The target was Tat pathway signal sequence domain protein: MRRAAAFLALFTATSPAFAQDAGPLTVELNAAVEGSDGCTLSFLITNGGEADIGKAVFETVLFDTEGQVERLTLFDFGELPAGRPRVRQFTLSDTTCSGLSRLLVNGVTTCEAPIEGACTEGLRLTSRTDIEIIG

The starting nanobody, numbered sequentially along its chain, was: QVQLVESGGGLVQAGGSLRLSCAASGFTIMGSGVRWYRQAPGKEREWVAAISGSGGFTYYADSVKGRFTISRDNAKNTVYLQMNSLKPEDTAVYYCNVDRQVSRNSIGNYWGQGTQVTVSA

Modelled complex:
Amino acid sequence: MRRAAAFLALFTATSPAFAQDAGPLTVELNAAVEGSDGCTLSFLITNGGEADIGKAVFETVLFDTEGQVERLTLFDFGELPAGRPRVRQFTLSDTTCSGLSRLLVNGVTTCEAPIEGACTEGLRLTSRTDIEIIG
Amino acid sequence: QVQLVESGGGLVQAGGSLRLSCAASGFTIMGSGVRWYRQAPGKEREWVAAISGSGGFTYYADSVKGRFTISRDNAKNTVYLQMNSLKPEDTAVYYCNVDRQVSRNSIGNYWGQGTQVTVSA
């Protein structure tokens, strides 16, 4: 056979480090439960990237049912291992769940990861509650 | 301990200006969103303005838009409310407020003690 052909290319798909996926990070507001201490928000966060996130802190604005700013708060989601979903819960004191209409993600204040954009690139926001999540 | 202290209130004639300060001690205000509220006698407390932790986003109640400006100085651990074109209706005790994570699962809401603003006709 004159041609050596084709088998050489198996590792040819090696990409530079720059080709690693940074996201998407999916943040789902999974539940909002009224309690005596306030409104407890439960988030299901899935790091769809290839690198672990050591700490992710998001700045958020919570609006009341009249569209006014109710809270401006930081959610520290902590460690978010690649490919593994995490549940993070936060109780907001002096706030009822029924008094909230929307949660706006203003941005990321901390993203400890080996890849730039790990917390922001392709960020997906969803809600299973009556509280809308937007960003 | 953790404190917010409002200052800069006082008596001013209608059309005048005041600058309120909200100074934090016992924690850094850097990165935290801050809100201003006011409460007139016999009225419910109402939201006035808010500034994001980065300072890139500001929010105002319709009643104060164009007259009030919120700003922050992280080096002084302080947020300001510049109030221009004051009206008698702006007479109230003004409070600042901040959210702060106090444990893994708990976000506390901290208020100052307030500063009185009185606008005479």

All structures and binding outcomes were computed, not measured, and reflect how a structure prediction model judged each variant's interface.

Round 1 made F57L and D99V in the binder. Phe57 in CDR2 had rested against target Asn106, while Asp99 in CDR3 had formed a salt bridge with target Arg71 and a hydrogen bond to Thr73. Predicted binding was far weaker. The variant had no reliable pose, so its contacts were unknown. Valine could not have kept aspartate's polar bonds, a plausible cost, though either change may have contributed.

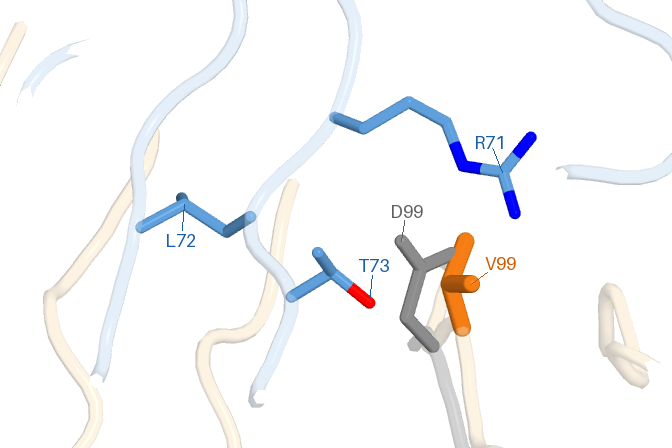
D99V overlaid on the parent's pose, with the old side chain gray, the new one orange and target Arg71, Leu72 and Thr73 blue. Dashes in these pictures mark polar contacts in a single prediction; some don't hold up in repeat predictions, and the text doesn't count them.

Round 2 combined D99Q, at the same salt bridge, with I107F. Binder Ile107 in CDR3 had nestled among target Thr73, Phe75, Phe90 and Leu92, its backbone bonded to Thr91 and Ser93. The result was a large predicted loss, with no dependable placement. Glutamine lacked the charge to pair with Arg71, and phenylalanine may have crowded the largely hydrophobic patch.

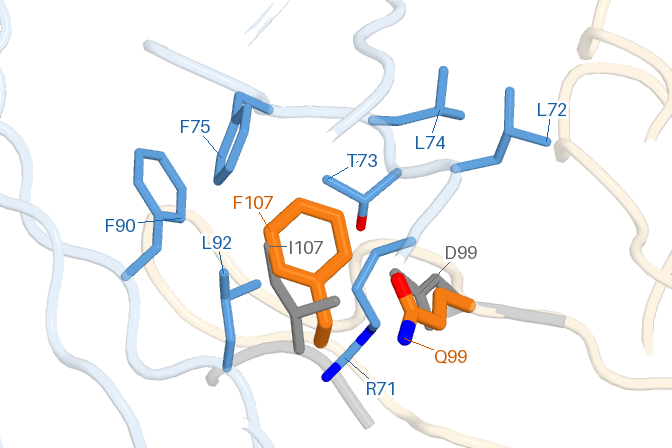
I107F and D99Q on the parent's pose, near target Arg71, Thr73, Phe75, Phe90 and Leu92.

Round 3 tried G33W and D99R. Binder Gly33 in CDR1 had grazed target Leu72, next to Asp99's partner Arg71. Predicted affinity was much lower, and the pose was uncertain. Arginine would have faced a like charge, and tryptophan may have needed more room than glycine's site offered.

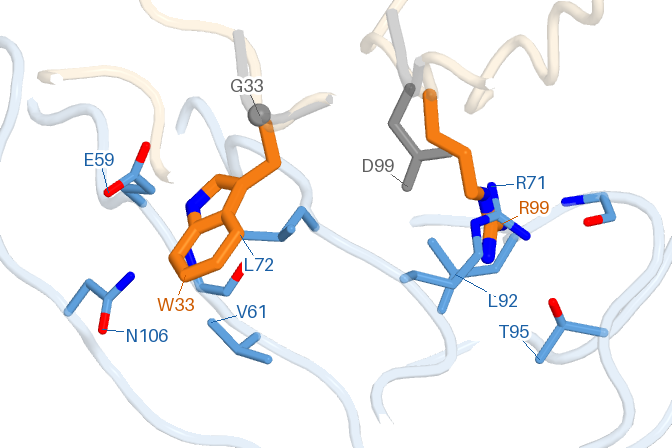
D99R and G33W on the parent's pose, with target Glu59, Val61, Arg71 and Leu72.

Round 4 changed CDR2 with S52R and G53V. Ser52 had lightly contacted target Glu59, Leu72 and Asn106, and the Gly53 backbone had hydrogen-bonded to Glu59. The pair was predicted to weaken binding greatly. No trustworthy complex emerged. Although arginine could in principle pair with Glu59, one or both larger side chains may have displaced the loop.

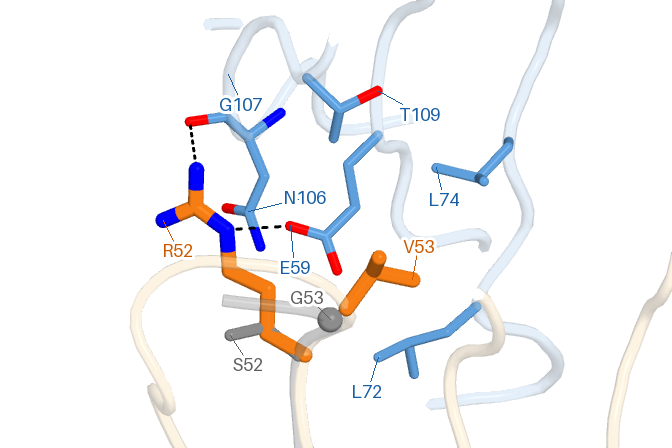
S52R and G53V beside target Glu59, Leu72, Leu74 and Asn106.

Round 5 introduced G31F and R35Y in CDR1. Gly31 had brushed target Glu59 and Leu74. Arg35 had lain along target Val69 to Leu72, bonding to the Glu70 backbone despite the nearby positive charge of Arg71. Predicted binding was weaker, and the new contacts could not be established. Any relief of repulsion was perhaps outweighed by losing arginine's hydrogen bond or adding bulk at position 31.

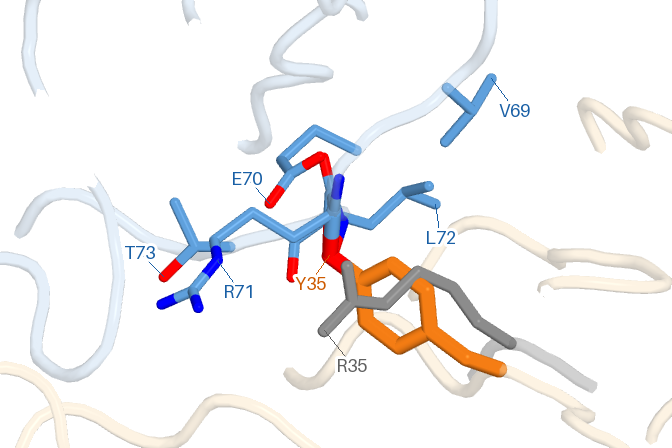
R35Y alongside target Val69 through Thr73.

Round 6 paired Y59F with N105S. Binder Tyr59 had touched target Val61 and Val69 and hydrogen-bonded to Asn106; binder Asn105 had paired backbone to backbone with target Thr91. Predicted affinity was about the same, and the parent stayed. Phe59 kept the valines, lost the hydrogen bond and reached target Phe63, while Ser105 preserved the backbone pairing. Added hydrophobic contact may have offset the missing hydroxyl.

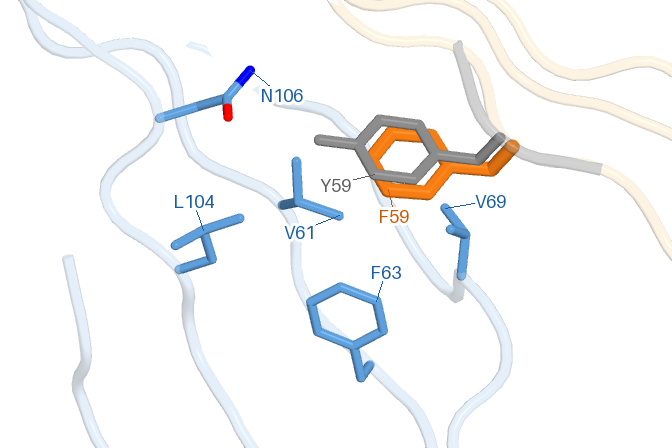
Y59F among target Val61, Phe63, Val69 and Asn106.

Round 7 made G56R alone, at a CDR2 glycine with no consistent target contact. Predicted binding was essentially unchanged, and the change was not kept. Arg56 only skimmed target Asn106, suggesting a peripheral position with room for a long side chain but little for it to hold.

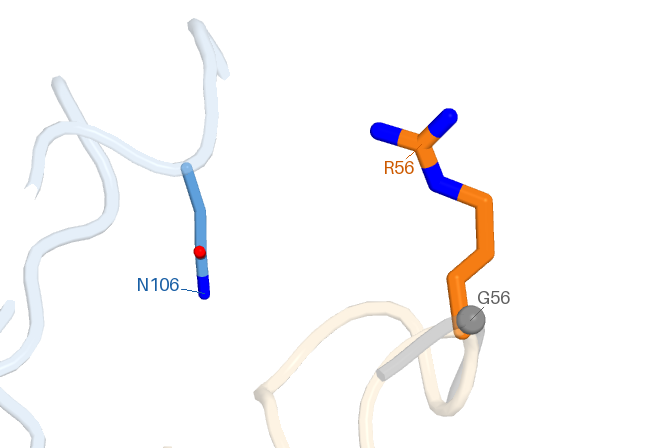
G56R near target Asn106.

Round 8 brought G33L and A50K. Binder Gly33 had been at the edge of target Leu72, and Ala50 in CDR2 had sat against target Val69. The modelled interface deteriorated sharply, leaving no reliable pose. A long, charged lysine probably suited this nonpolar spot poorly, and leucine may have added crowding.

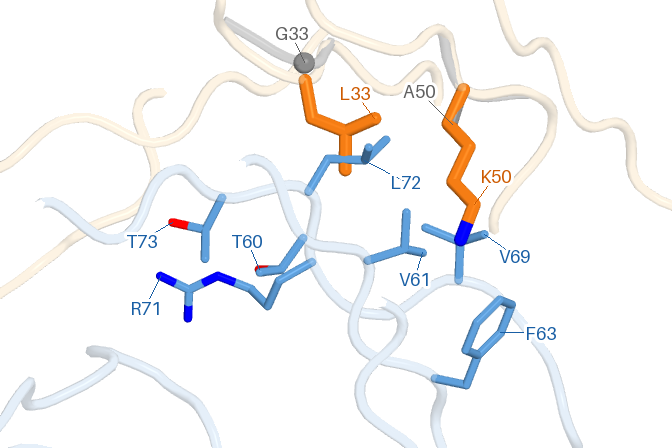
G33L and A50K on the parent's pose, with target Val61, Phe63, Val69 and Leu72.

Round 9 tested G33Y and Y59W, replacing the glycine near target Leu72 and the tyrosine that met target Val61, Val69 and Asn106. A large predicted loss followed, and the binder could not be placed with confidence. Each enlargement of Gly33 had now accompanied a steep drop, hinting at limited space, although none was tested alone.

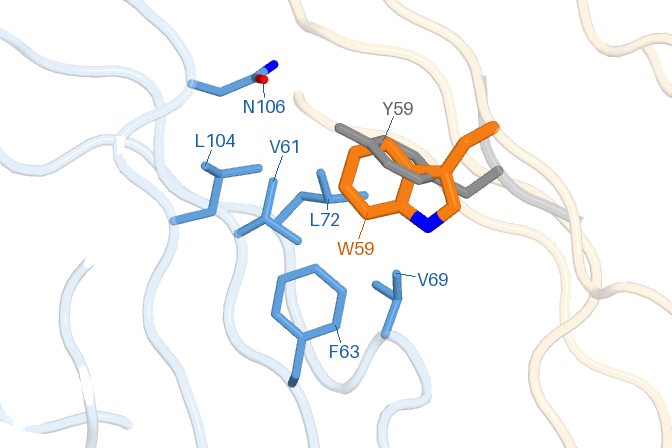
Y59W among target Val61, Phe63, Val69, Leu72 and Asn106.

Round 10 made I51F in CDR2, where isoleucine had only marginal contact with target Leu72. The change was predicted to weaken binding. The pose was unresolved, and the contacts did not explain the loss; the ring may have disturbed the binder's own packing.

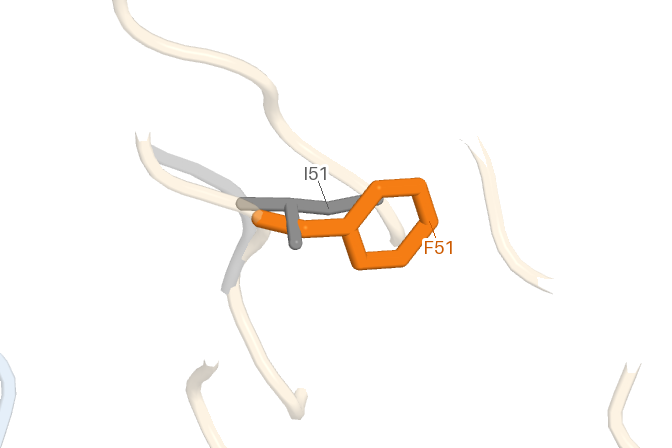
I51F, with no target residue close enough to be drawn.

Round 11 changed CDR3 with Q101H and N109Q. Gln101 had made glancing contact with target Leu74, Asp76 and Phe90. Asn109 had leaned on target Arg71, its backbone bonded to Ser93. Predicted binding was far stronger, and this variant became the parent. His101 settled against Phe90, while Gln109 kept Arg71 but gave up the Ser93 bond. Elsewhere, binder Asn105 gained a hydrogen bond to the target Gln89 backbone, and binder Arg35 stopped packing against Glu70. Ring contact with Phe90 may have seated the loop better, but the two changes were not separated.

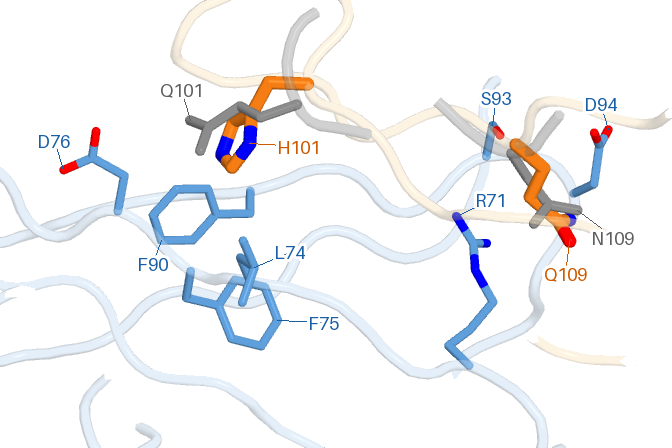
N109Q and Q101H with target Arg71, Leu74, Asp76, Phe90 and Ser93.

Round 12 applied G53Y and D99Q to the new parent. Binder Gly53 had bonded to target Glu59, and Asp99 had contacted target Arg71, Leu72 and Thr73. Predicted affinity was far lower. Tyr53 kept the backbone bond and reached target Leu74 and Thr109. Gln99 bonded to the target backbone at Glu70 and Leu72, but the salt bridge and Thr73 bond were gone, and binder Arg35 lost contact with Arg71. The new contacts may not have compensated for the missing charge pair, though the tyrosine could also have been costly.

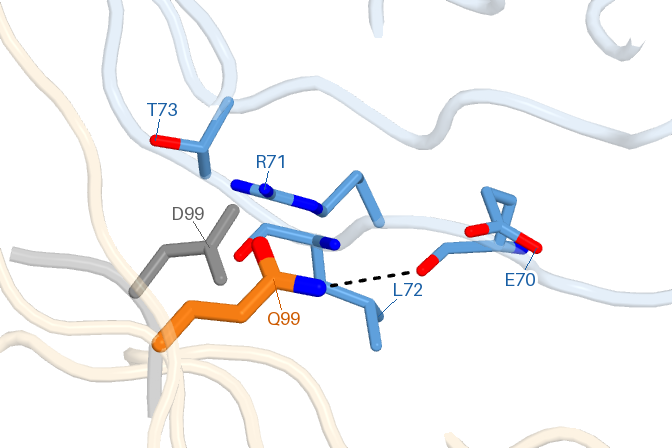
D99Q beside target Glu70, Arg71, Leu72 and Thr73.

Round 13 took N105S on its own. Binder Asn105 had bonded through its side chain to the target Gln89 backbone, and through its backbone to Thr91. Predicted binding held level, so the parent was retained. Ser105 kept only the Thr91 pairing, suggesting that the side-chain bond added little.

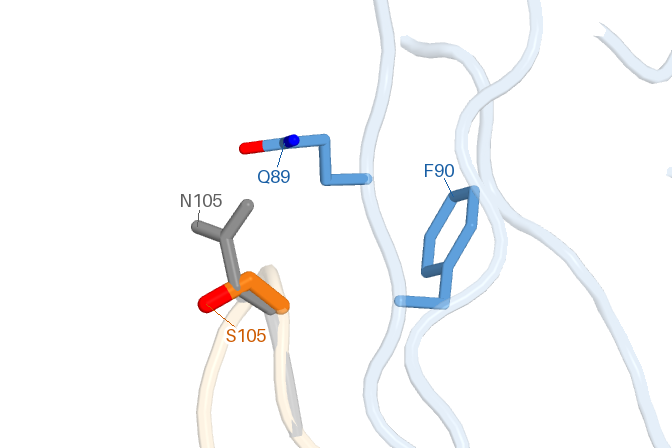
N105S near target Gln89 and Phe90.

Round 14 combined G31A and D99N. Binder Gly31 had faintly touched target Glu59 and Leu74, and Asp99 had held its polar bonds to Arg71 and Thr73. The modelled interface deteriorated severely, with no credible pose. Asparagine nearly matched aspartate in shape, which pointed again to the lost charge, although the added methyl at position 31 could not be excluded.

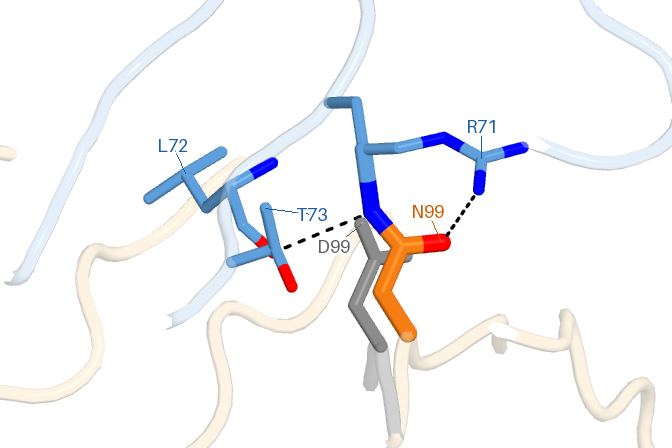
D99N beside target Arg71, Leu72 and Thr73.

Round 15 made G53P alone, at the binder glycine whose backbone had bonded to target Glu59. It was predicted to strengthen binding and was carried forward. Pro53 lost that bond but pressed against target Glu59, Leu72, Thr73 and Leu74. Binder Ser52 now bonded to Glu59, Ala50 reached Leu72, and Arg35 regained its packing with Glu70. In exchange, binder Asp99 lost Thr73, and binder Tyr37 lost a bond to the Glu70 backbone. The compact ring probably filled a gap and stiffened the loop. Valine and tyrosine lacked that constraint, though their companion changes clouded the comparison.

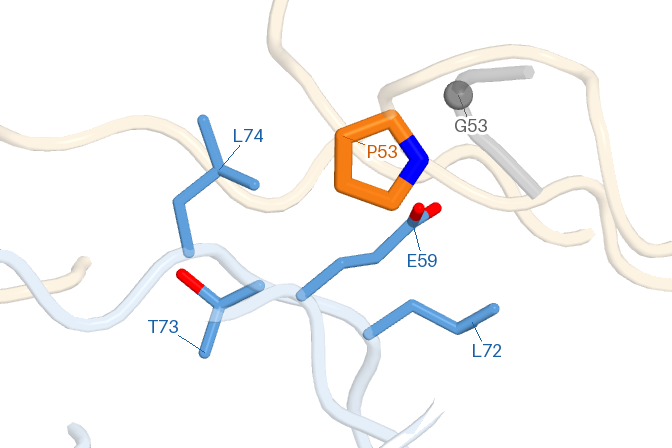
G53P against target Glu59, Leu72, Thr73 and Leu74.

Round 16 introduced S106R and G108D in CDR3. Ser106 had scarcely reached target Thr91, and the Gly108 backbone had bonded to target Arg71. The pair gave a predicted gain and was kept. Arg106 formed a salt bridge with target Asp37, while position 108 traded its Arg71 bond for one to Ser93. Binder Ile107 picked up contact with Thr73, and Gln109 bonded to the target Asp94 backbone. These polar links plausibly secured the loop, but neither change could be credited alone.

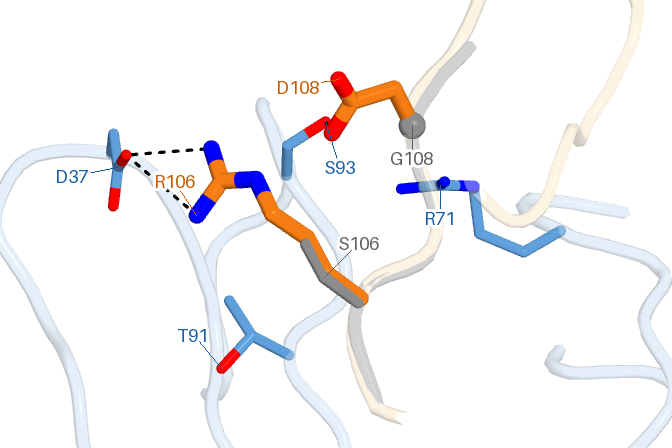
G108D and S106R with target Asp37, Arg71, Thr91 and Ser93.

The best design overall carried G53P, Q101H, S106R, G108D and N109Q, and its predicted binding was far stronger than at the start: QVQLVESGGGLVQAGGSLRLSCAASGFTIMGSGVRWYRQAPGKEREWVAAISPSGGFTYYADSVKGRFTISRDNAKNTVYLQMNSLKPEDTAVYYCNVDRHVSRNRIDQYWGQGTQVTVSA

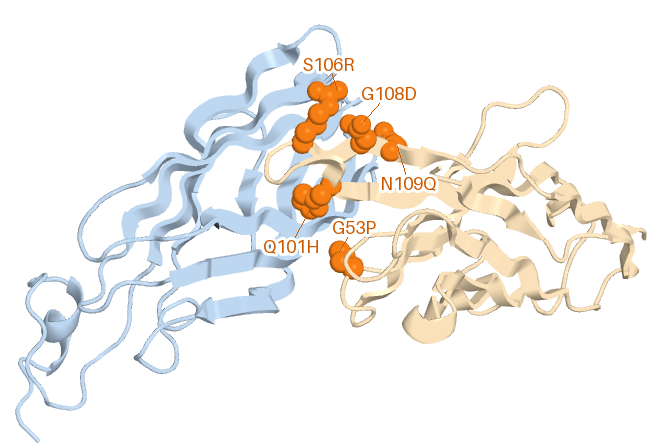
The whole final complex, with the target pale blue, the binder pale orange and side chains that differ from the start as orange spheres.

The predictions favored a binder that covered the target strand from Glu70 to Leu74 while pairing its CDR3 backbone with Thr91 and Ser93. They most consistently favored aspartate at binder position 99, opposite target Arg71: every variant without it suffered a large predicted loss, though always alongside another change. Around it, binder Arg35 bonded to the Glu70 backbone, and Ile107 supplied an aliphatic side chain for Phe90 and Leu92. Binder Trp47, a small Ala50 and an aromatic ring at 59, tyrosine or phenylalanine, covered target Val69.

Predicted gains came with a compact proline at binder position 53, flanked by serines bonding to target Glu59, and with two pairs of CDR3 changes. His101 and Gln109 finished against target Leu74 and Arg71, respectively, while Arg106 and Asp108 offered a positive charge to Asp37 and a hydrogen-bond partner to Ser93. The changes tried at binder positions 56 and 105 made little difference. The predictions disfavored phenylalanine at 51 and, on the less certain evidence of paired changes, a neutral or positive residue at 99, bulk at 31 or 33, and long positive side chains at 50 or 52.